# Fitting a minibinder to a basic patch on a replication initiator domain

The binder covers a surface where helices meet neighbouring loops and a short stretch of strand. Arginines and lysines make this patch positively charged, with mostly uncharged polar side chains between them. It belongs to the Replication initiator A N-terminal domain-containing protein from Lachnospiraceae.

Target sequence: MAKKSFKPDYNACIGNNKHENFGSIYESMVKSEQFKALSNPARMLYVLCRIQHKSSAGKACLHNHSEEFGVKYPDSCFVFPAKQQLEYGLQRTNSQRYFKELIEKGFIEKYESNEHRKKVNVYRFVSNWKN

Starting minibinder, 94 residues: GPIELTPAELFEVLQEALERVAAREPSVTPEKAEAIAKEAKEILDDLDKEDEEAAKLNAEDAGQTFRDMVNDHVGDEAAADEFLELFREVVEEQ

Here is the predicted structure of the unmutated complex.
Amino acid sequence: MAKKSFKPDYNACIGNNKHENFGSIYESMVKSEQFKALSNPARMLYVLCRIQHKSSAGKACLHNHSEEFGVKYPDSCFVFPAKQQLEYGLQRTNSQRYFKELIEKGFIEKYESNEHRKKVNVYRFVSNWKN
Amino acid sequence: GPIELTPAELFEVLQEALERVAAREPSVTPEKAEAIAKEAKEILDDLDKEDEEAAKLNAEDAGQTFRDMVNDHVGDEAAADEFLELFREVVEEQ
């Protein structure tokens, strides 16, 4: 990433921390018919999933889950535990509804369910929406 | 403080509130009530297991989500609002 020097009036357009993690949202996606077919809550949830995927807390949680169960996950995988959803202001019943929509519309998949001893869902970003 | 219920308790409250609103609002047909209950059950069953085993959910937040679900299935905002009032009543009876 290129080093930047910002004028004071650009402060609203940069992160609050010097080495802040962020998620990429691409113009080609948000202009696609597939993304436009999502409900507004599902669009917002997707954006938050992209941020969660890159967040320190999200990456640490997936790493700990991977270590606990001896499973390696693709780089496109993420978890979104209830406590971290609360940090984004999400309500669990509400967000669960829109996770379902994102899966149905081909934006994410449930890579590993919360069955048996694995107590969290593991999701993965997929490109099915591009078809 | 806010009322919190388990997923199983929330589903029971939902079903009772659906039964009550269906008795009063023709737009909430038996078929639609069943579809709403099915969606709600799927959502509640798919929550992370640690939340299901130990954690309770904010009943008002769940009620708002179920109200939106009713409106989406039924297309009658007044019936969805009445559902939410009945849902709140059933929660208070717990």

The binder meets the target mainly through helices 2 and 3 and the loop joining them. Each variant makes one or more swaps in the parent, the best binder so far, and is compared with it. All structures and outcomes here are computational predictions, untested by experiment.

## The two contact helices

What does K49Q/E50S/A62S do? In helix 2, binder K49 shares a backbone hydrogen bond with target K119, and E50 grazes target K119 and V120. In helix 3, binder A62 rests against target T93.

The variant is predicted to bind better and becomes the parent. S62 keeps the contact with target T93 and adds a hydrogen bond, while Q49 and S50 only brush target K118 and K119, respectively. Binder T65 gains a hydrogen bond to target N94, though binder D46 and D61 lose theirs to target N114 and Q91. A small hydroxyl beside threonine plausibly helps, but the swaps share the credit.

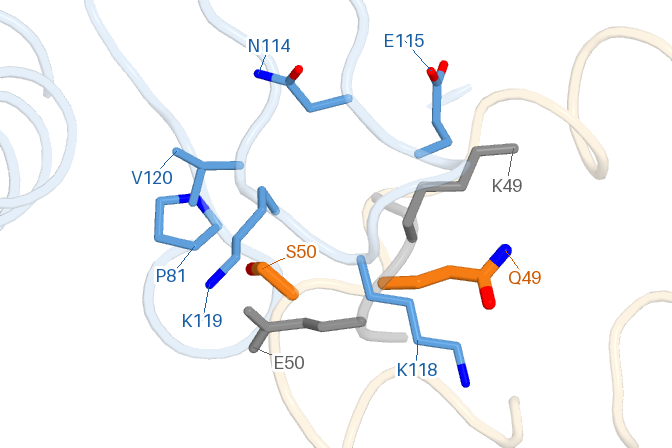
K49Q and E50S near target K118, K119 and V120, with old side chains gray, new ones orange and target residues blue. Here and below, any dashes link polar atoms that lie close in one sampled model; the text counts only contacts that most of the models share.

How does E42K/A54Q/K56L fare? Binder E42 lies against target K100 in a salt bridge. In the binder's loop, A54 has no lasting contact and K56 skims target R92.

It ranks far worse, and the binder cannot be placed reliably. Lysine facing lysine would turn attraction into repulsion, making E42K the likeliest cause, although the loop swaps may contribute.

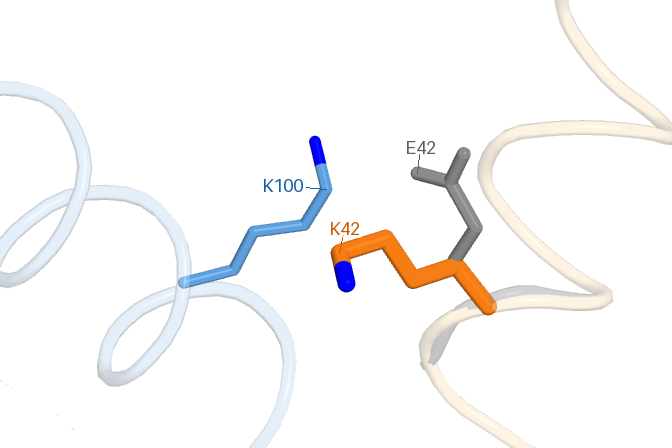
E42K beside target K100, with the variant laid onto the parent's pose.

What follows from D46N/Q49D/H73R? Binder D46 forms a salt bridge with target K110, Q49 brushes target K118, and H73 has no steady partner.

The swaps are predicted to impair binding severely, leaving the pose uncertain. Asparagine keeps roughly the shape of aspartate without its charge, so losing the salt bridge is a reasonable, though unisolated, explanation.

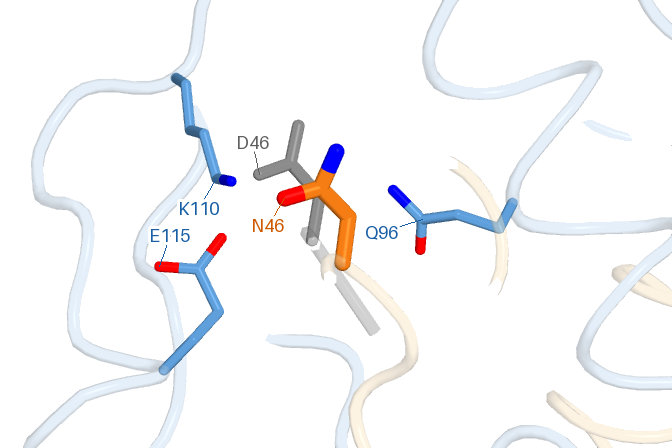
D46N near target Q96, K110 and E115, overlaid on the parent's pose.

And Q49D/M69I? Here the glutamine that brushes target K118 changes along with binder M69, which leans on target R97.

The predicted effect is negative. D49 makes a backbone hydrogen bond with target K119 and I69 still touches target R97, so the contacts do not explain the decline. Branched isoleucine may follow the arginine's long side chain less well than flexible methionine does.

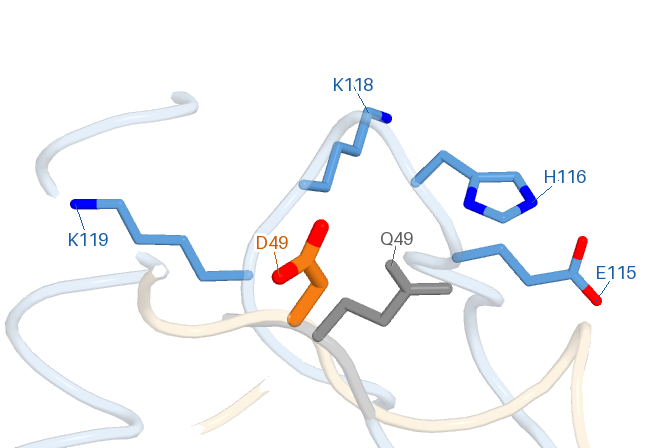
Q49D near target E115, H116, K118 and K119.

What happens with L47W alone, given that binder L47 nestles against target R92 and Q96?

This variant is predicted to bind much worse, with no dependable placement. Leucine can cover the nonpolar stems of these polar side chains, and the far larger indole probably does not fit the same space.

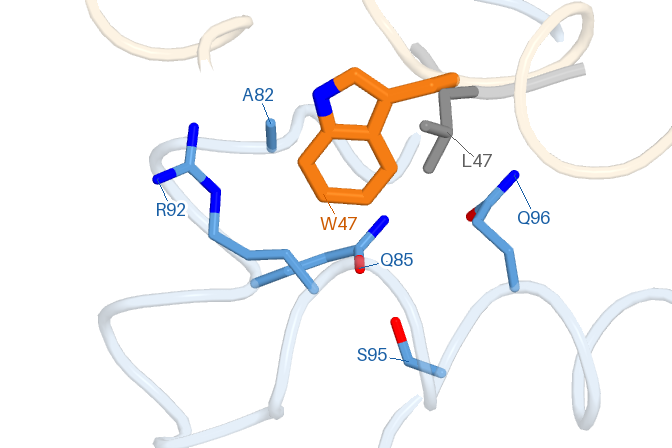
L47W among target A82, Q85, R92, S95 and Q96.

How does the complex respond to T65D? Binder T65 sits against target T93 and N94 and hydrogen-bonds to the latter.

The swap is predicted to destabilize the complex greatly, and no clear pose emerges. Aspartate lacks threonine's methyl group and hydrogen-bond donor, and its charge is costly to bury. Even on a basic target, an added acid apparently needs the right surroundings.

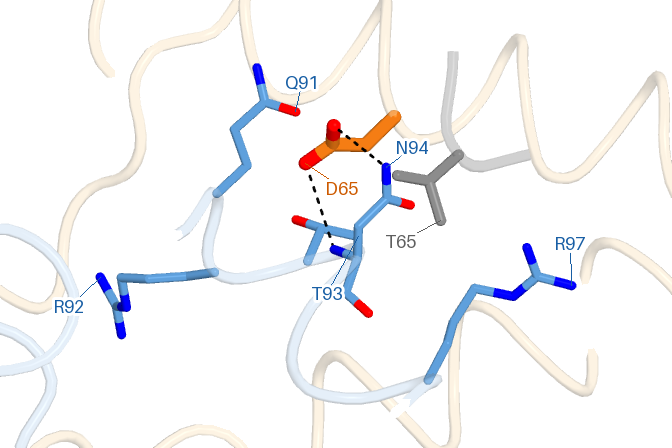
T65D near target Q91, R92, T93, N94 and R97.

Where does D45E/D46G/D61R rank? Binder D45 has no steady contact, D46 pairs with target K110, and D61 rests on target Q91.

It ranks worse. G46 makes backbone hydrogen bonds to target Q96 and N121 but cannot form the salt bridge. E45 grazes target E115, and R61 stays against target Q91. The binder's loop gains contacts with target K83 and R92, while binder S62 and F66 let go of target T93. The losses on the helices seem to outweigh the gains.

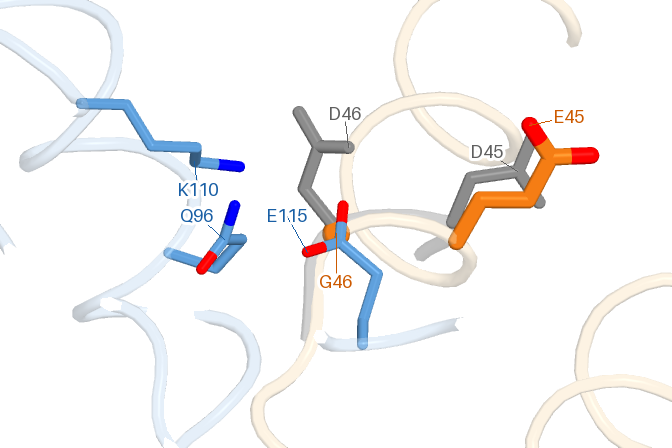
D46G and D45E near target Q96, K110 and E115.

What about D46H/D51L/F66N? Binder D46 bridges to target K110, D51 has no regular partner, and F66 lies against target T93.

The predicted effect is strongly negative, and the binder's position is unresolved. Removing a charge pair and an aromatic contact could weaken both helices' hold. Losing phenylalanine may also disturb the binder's own packing.

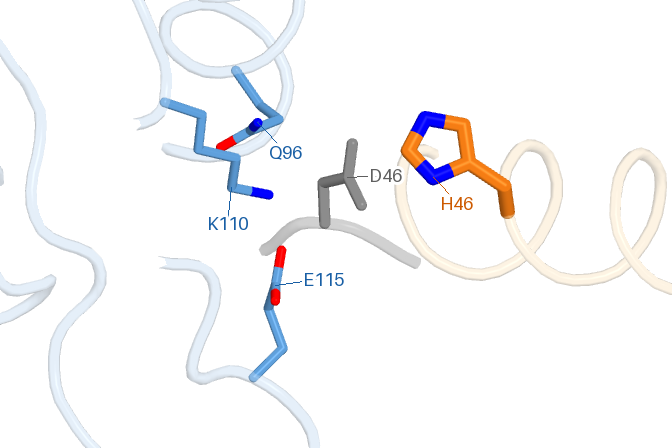
D46H near target Q96, K110 and E115, overlaid on the parent's pose.

## The connecting loop and the end of helix 2

What does E52D change? Binder E52 sits in the loop without a steady target contact.

The swap is predicted to improve binding and is carried forward. The pose shifts, and D52 settles against target P81 and A82, hydrogen-bonding to the latter's backbone. Binder D61 regains its hydrogen bond to target Q91, while binder D48 loses a backbone bond to target R92. Since the charge is unchanged, the benefit probably comes from the geometry of the shorter side chain.

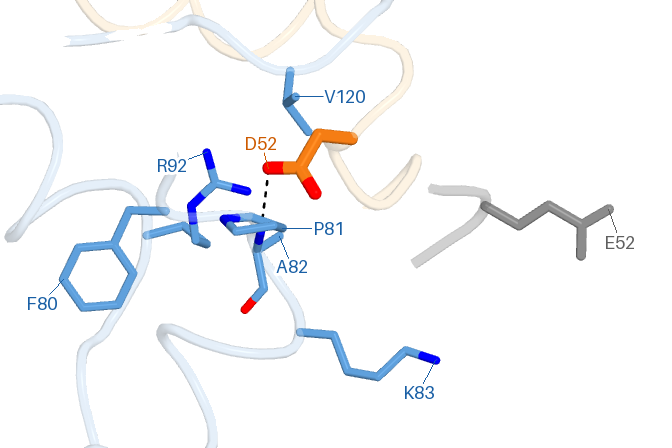
E52D near target P81, A82 and K83, with the old binder laid onto the new pose.

What comes of L47A, at the binder leucine lying against target R92 and Q96?

The variant ranks far worse and has no trustworthy pose. Alanine probably leaves a gap. Together with the tryptophan result, this suggests a site that is particular about size and shape.

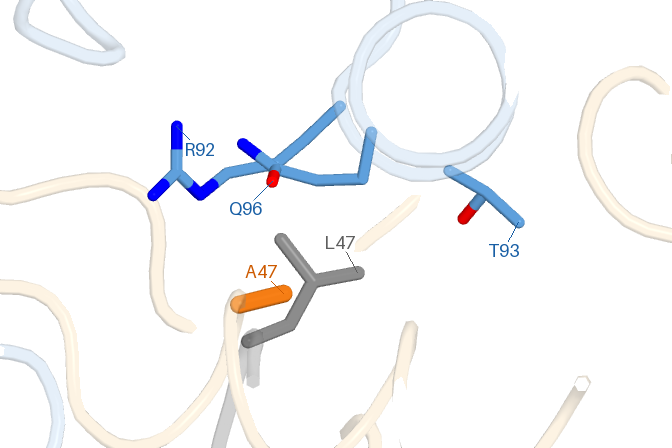
L47A beside target R92, T93 and Q96.

How does L47Q/S50E compare? It replaces the same leucine, along with binder S50, which lightly touches target K119.

It is predicted to bind far worse. In a shifted pose, Q47 meets target E115 instead of R92 and Q96, and E50 meets target P81. Binder D46 rearranges its hydrogen bonds, and binder D61 loses its bond to target Q91. Position 47 seems to need nonpolar character as well as suitable size, though the return of glutamate at 50 may also hurt.

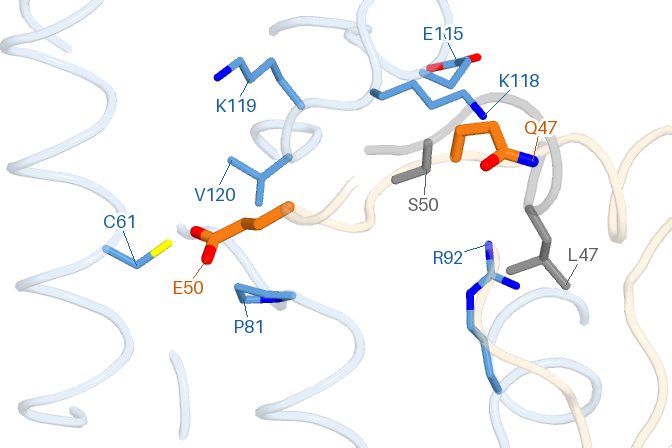
L47Q and S50E near target P81, R92, E115 and K119.

What is the effect of Q49D/S50D/M69T? Binder Q49 now has no steady contact, S50 skims target K119, and M69 lies along target R97.

The combination is predicted to destabilize the complex severely, and the binder finds no reliable position. Threonine may be too short to cover the arginine, and adjacent aspartates may unsettle an already acidic helix end. These effects cannot be separated here.

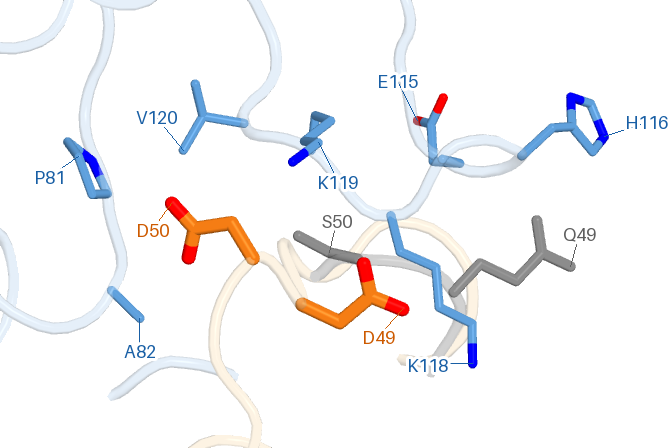
S50D and Q49D near target K118, K119 and V120, overlaid on the parent's pose.

## Side chains along both helices and the loop

Where does D51K/D72Q land? In this parent, binder D51 rests against target K118 and K119, and binder D72 forms a salt bridge with target R97.

It ranks much worse. K51 only grazes target K119, Q72 holds target R97 by a hydrogen bond in place of the salt bridge, and binder D46 loses its hydrogen bond to target Q96. Both swaps remove negative charge beside basic residues, so poorer charge matching is the likely reason.

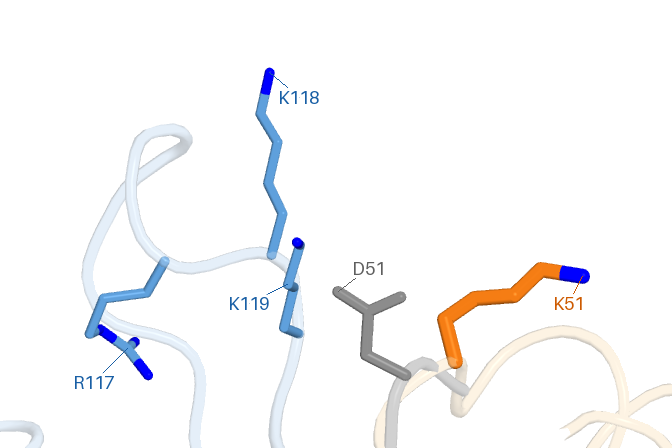
D51K beside target R117, K118 and K119.

What does E25Y/S50Q bring? Binder E25, in another loop, has no steady target contact, and S50 just reaches target K119.

The predicted effect is positive, and this variant becomes the parent. Q50 hydrogen-bonds to target Q96 and fits against target V120 and N121. Binder E42 gains packing against target K100, and binder D46 adds a hydrogen bond to target N121. Glutamine's reach and its ability to donate and accept hydrogen bonds probably explain the gain. Y25 makes no lasting contact, but an indirect contribution remains possible.

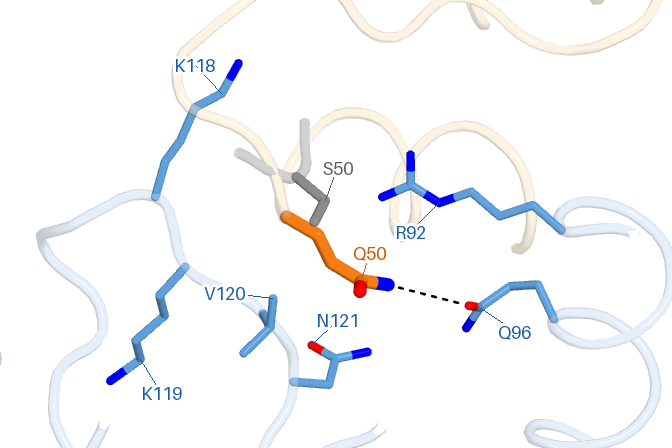
S50Q near target Q96, V120 and N121.

How does D61L fare, when binder D61 both touches and hydrogen-bonds to target Q91?

Predicted binding is about unchanged, and the parent is kept. L61 retains the packing without the hydrogen bond, which suggests that the bond is dispensable or that nonpolar contact makes up for it.

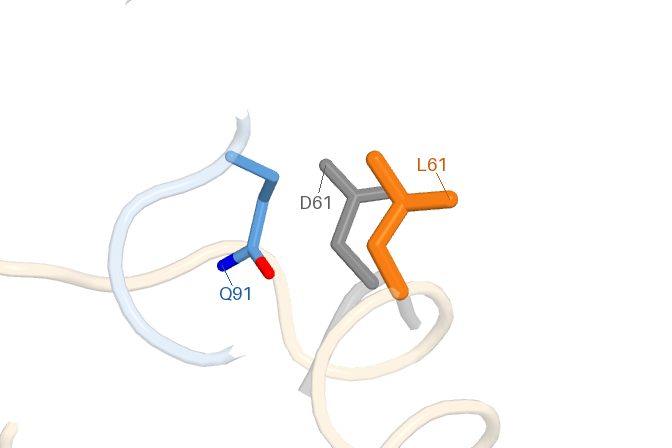
D61L beside target Q91.

What results from D46P/L47A? Binder D46 now hydrogen-bonds to target Q96 and N121 and pairs with target K110, while L47 sits against target R92 and Q96.

The pair is predicted to impair binding greatly, with no credible pose. L47A was already very damaging alone, so proline's share is unknown, although it removes the carboxylate and may distort helix 2.

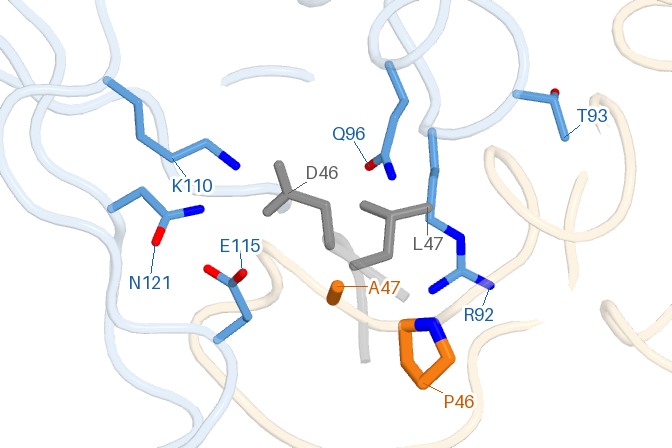
L47A and D46P near target R92, Q96, K110 and N121.

## The whole interface

The best design carries E25Y/K49Q/E50Q/E52D/A62S relative to the start, with position 50 having passed through serine. It ranks far better than the starting binder, and its interface is predicted with confidence.

Final sequence: GPIELTPAELFEVLQEALERVAARYPSVTPEKAEAIAKEAKEILDDLDQQDDEAAKLNAEDSGQTFRDMVNDHVGDEAAADEFLELFREVVEEQ

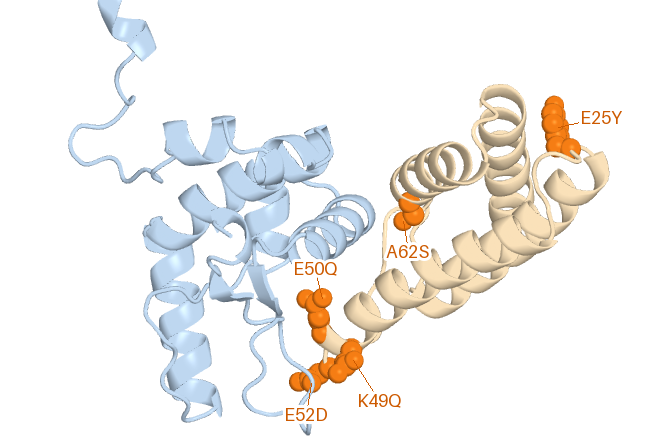
The final complex, with the target pale blue, the binder pale orange and side chains that differ from the start as orange spheres.

The predictions favor acids placed opposite the target's basic side chains: binder E39 and D72 at target R97, E42 at target K100, and D46 at target K110. Every variant that changes E42, D46 or D72 ranks worse, though always alongside other swaps, and E39 is untested.

They also favor well-fitted nonpolar side chains. The clearest case is binder L47 against target R92 and Q96, supported by binder I43, L57, F66 and M69. Uncharged hydrogen-bonding groups suit the polar spots: binder S62 at target T93, T65 at target N94, and Q50 at target Q96. Aspartate is preferred to glutamate at binder position 52, although its contacts are not among the steady ones in the final complex. Binder position 61 accepts either aspartate or leucine.

The predictions argue most directly against a much larger or smaller residue at binder position 47 and against aspartate at 65. The combined swaps also counsel against replacing M69 with a shorter, branched side chain, crowding more acids into positions 49 and 50, or setting lysines opposite the target's own.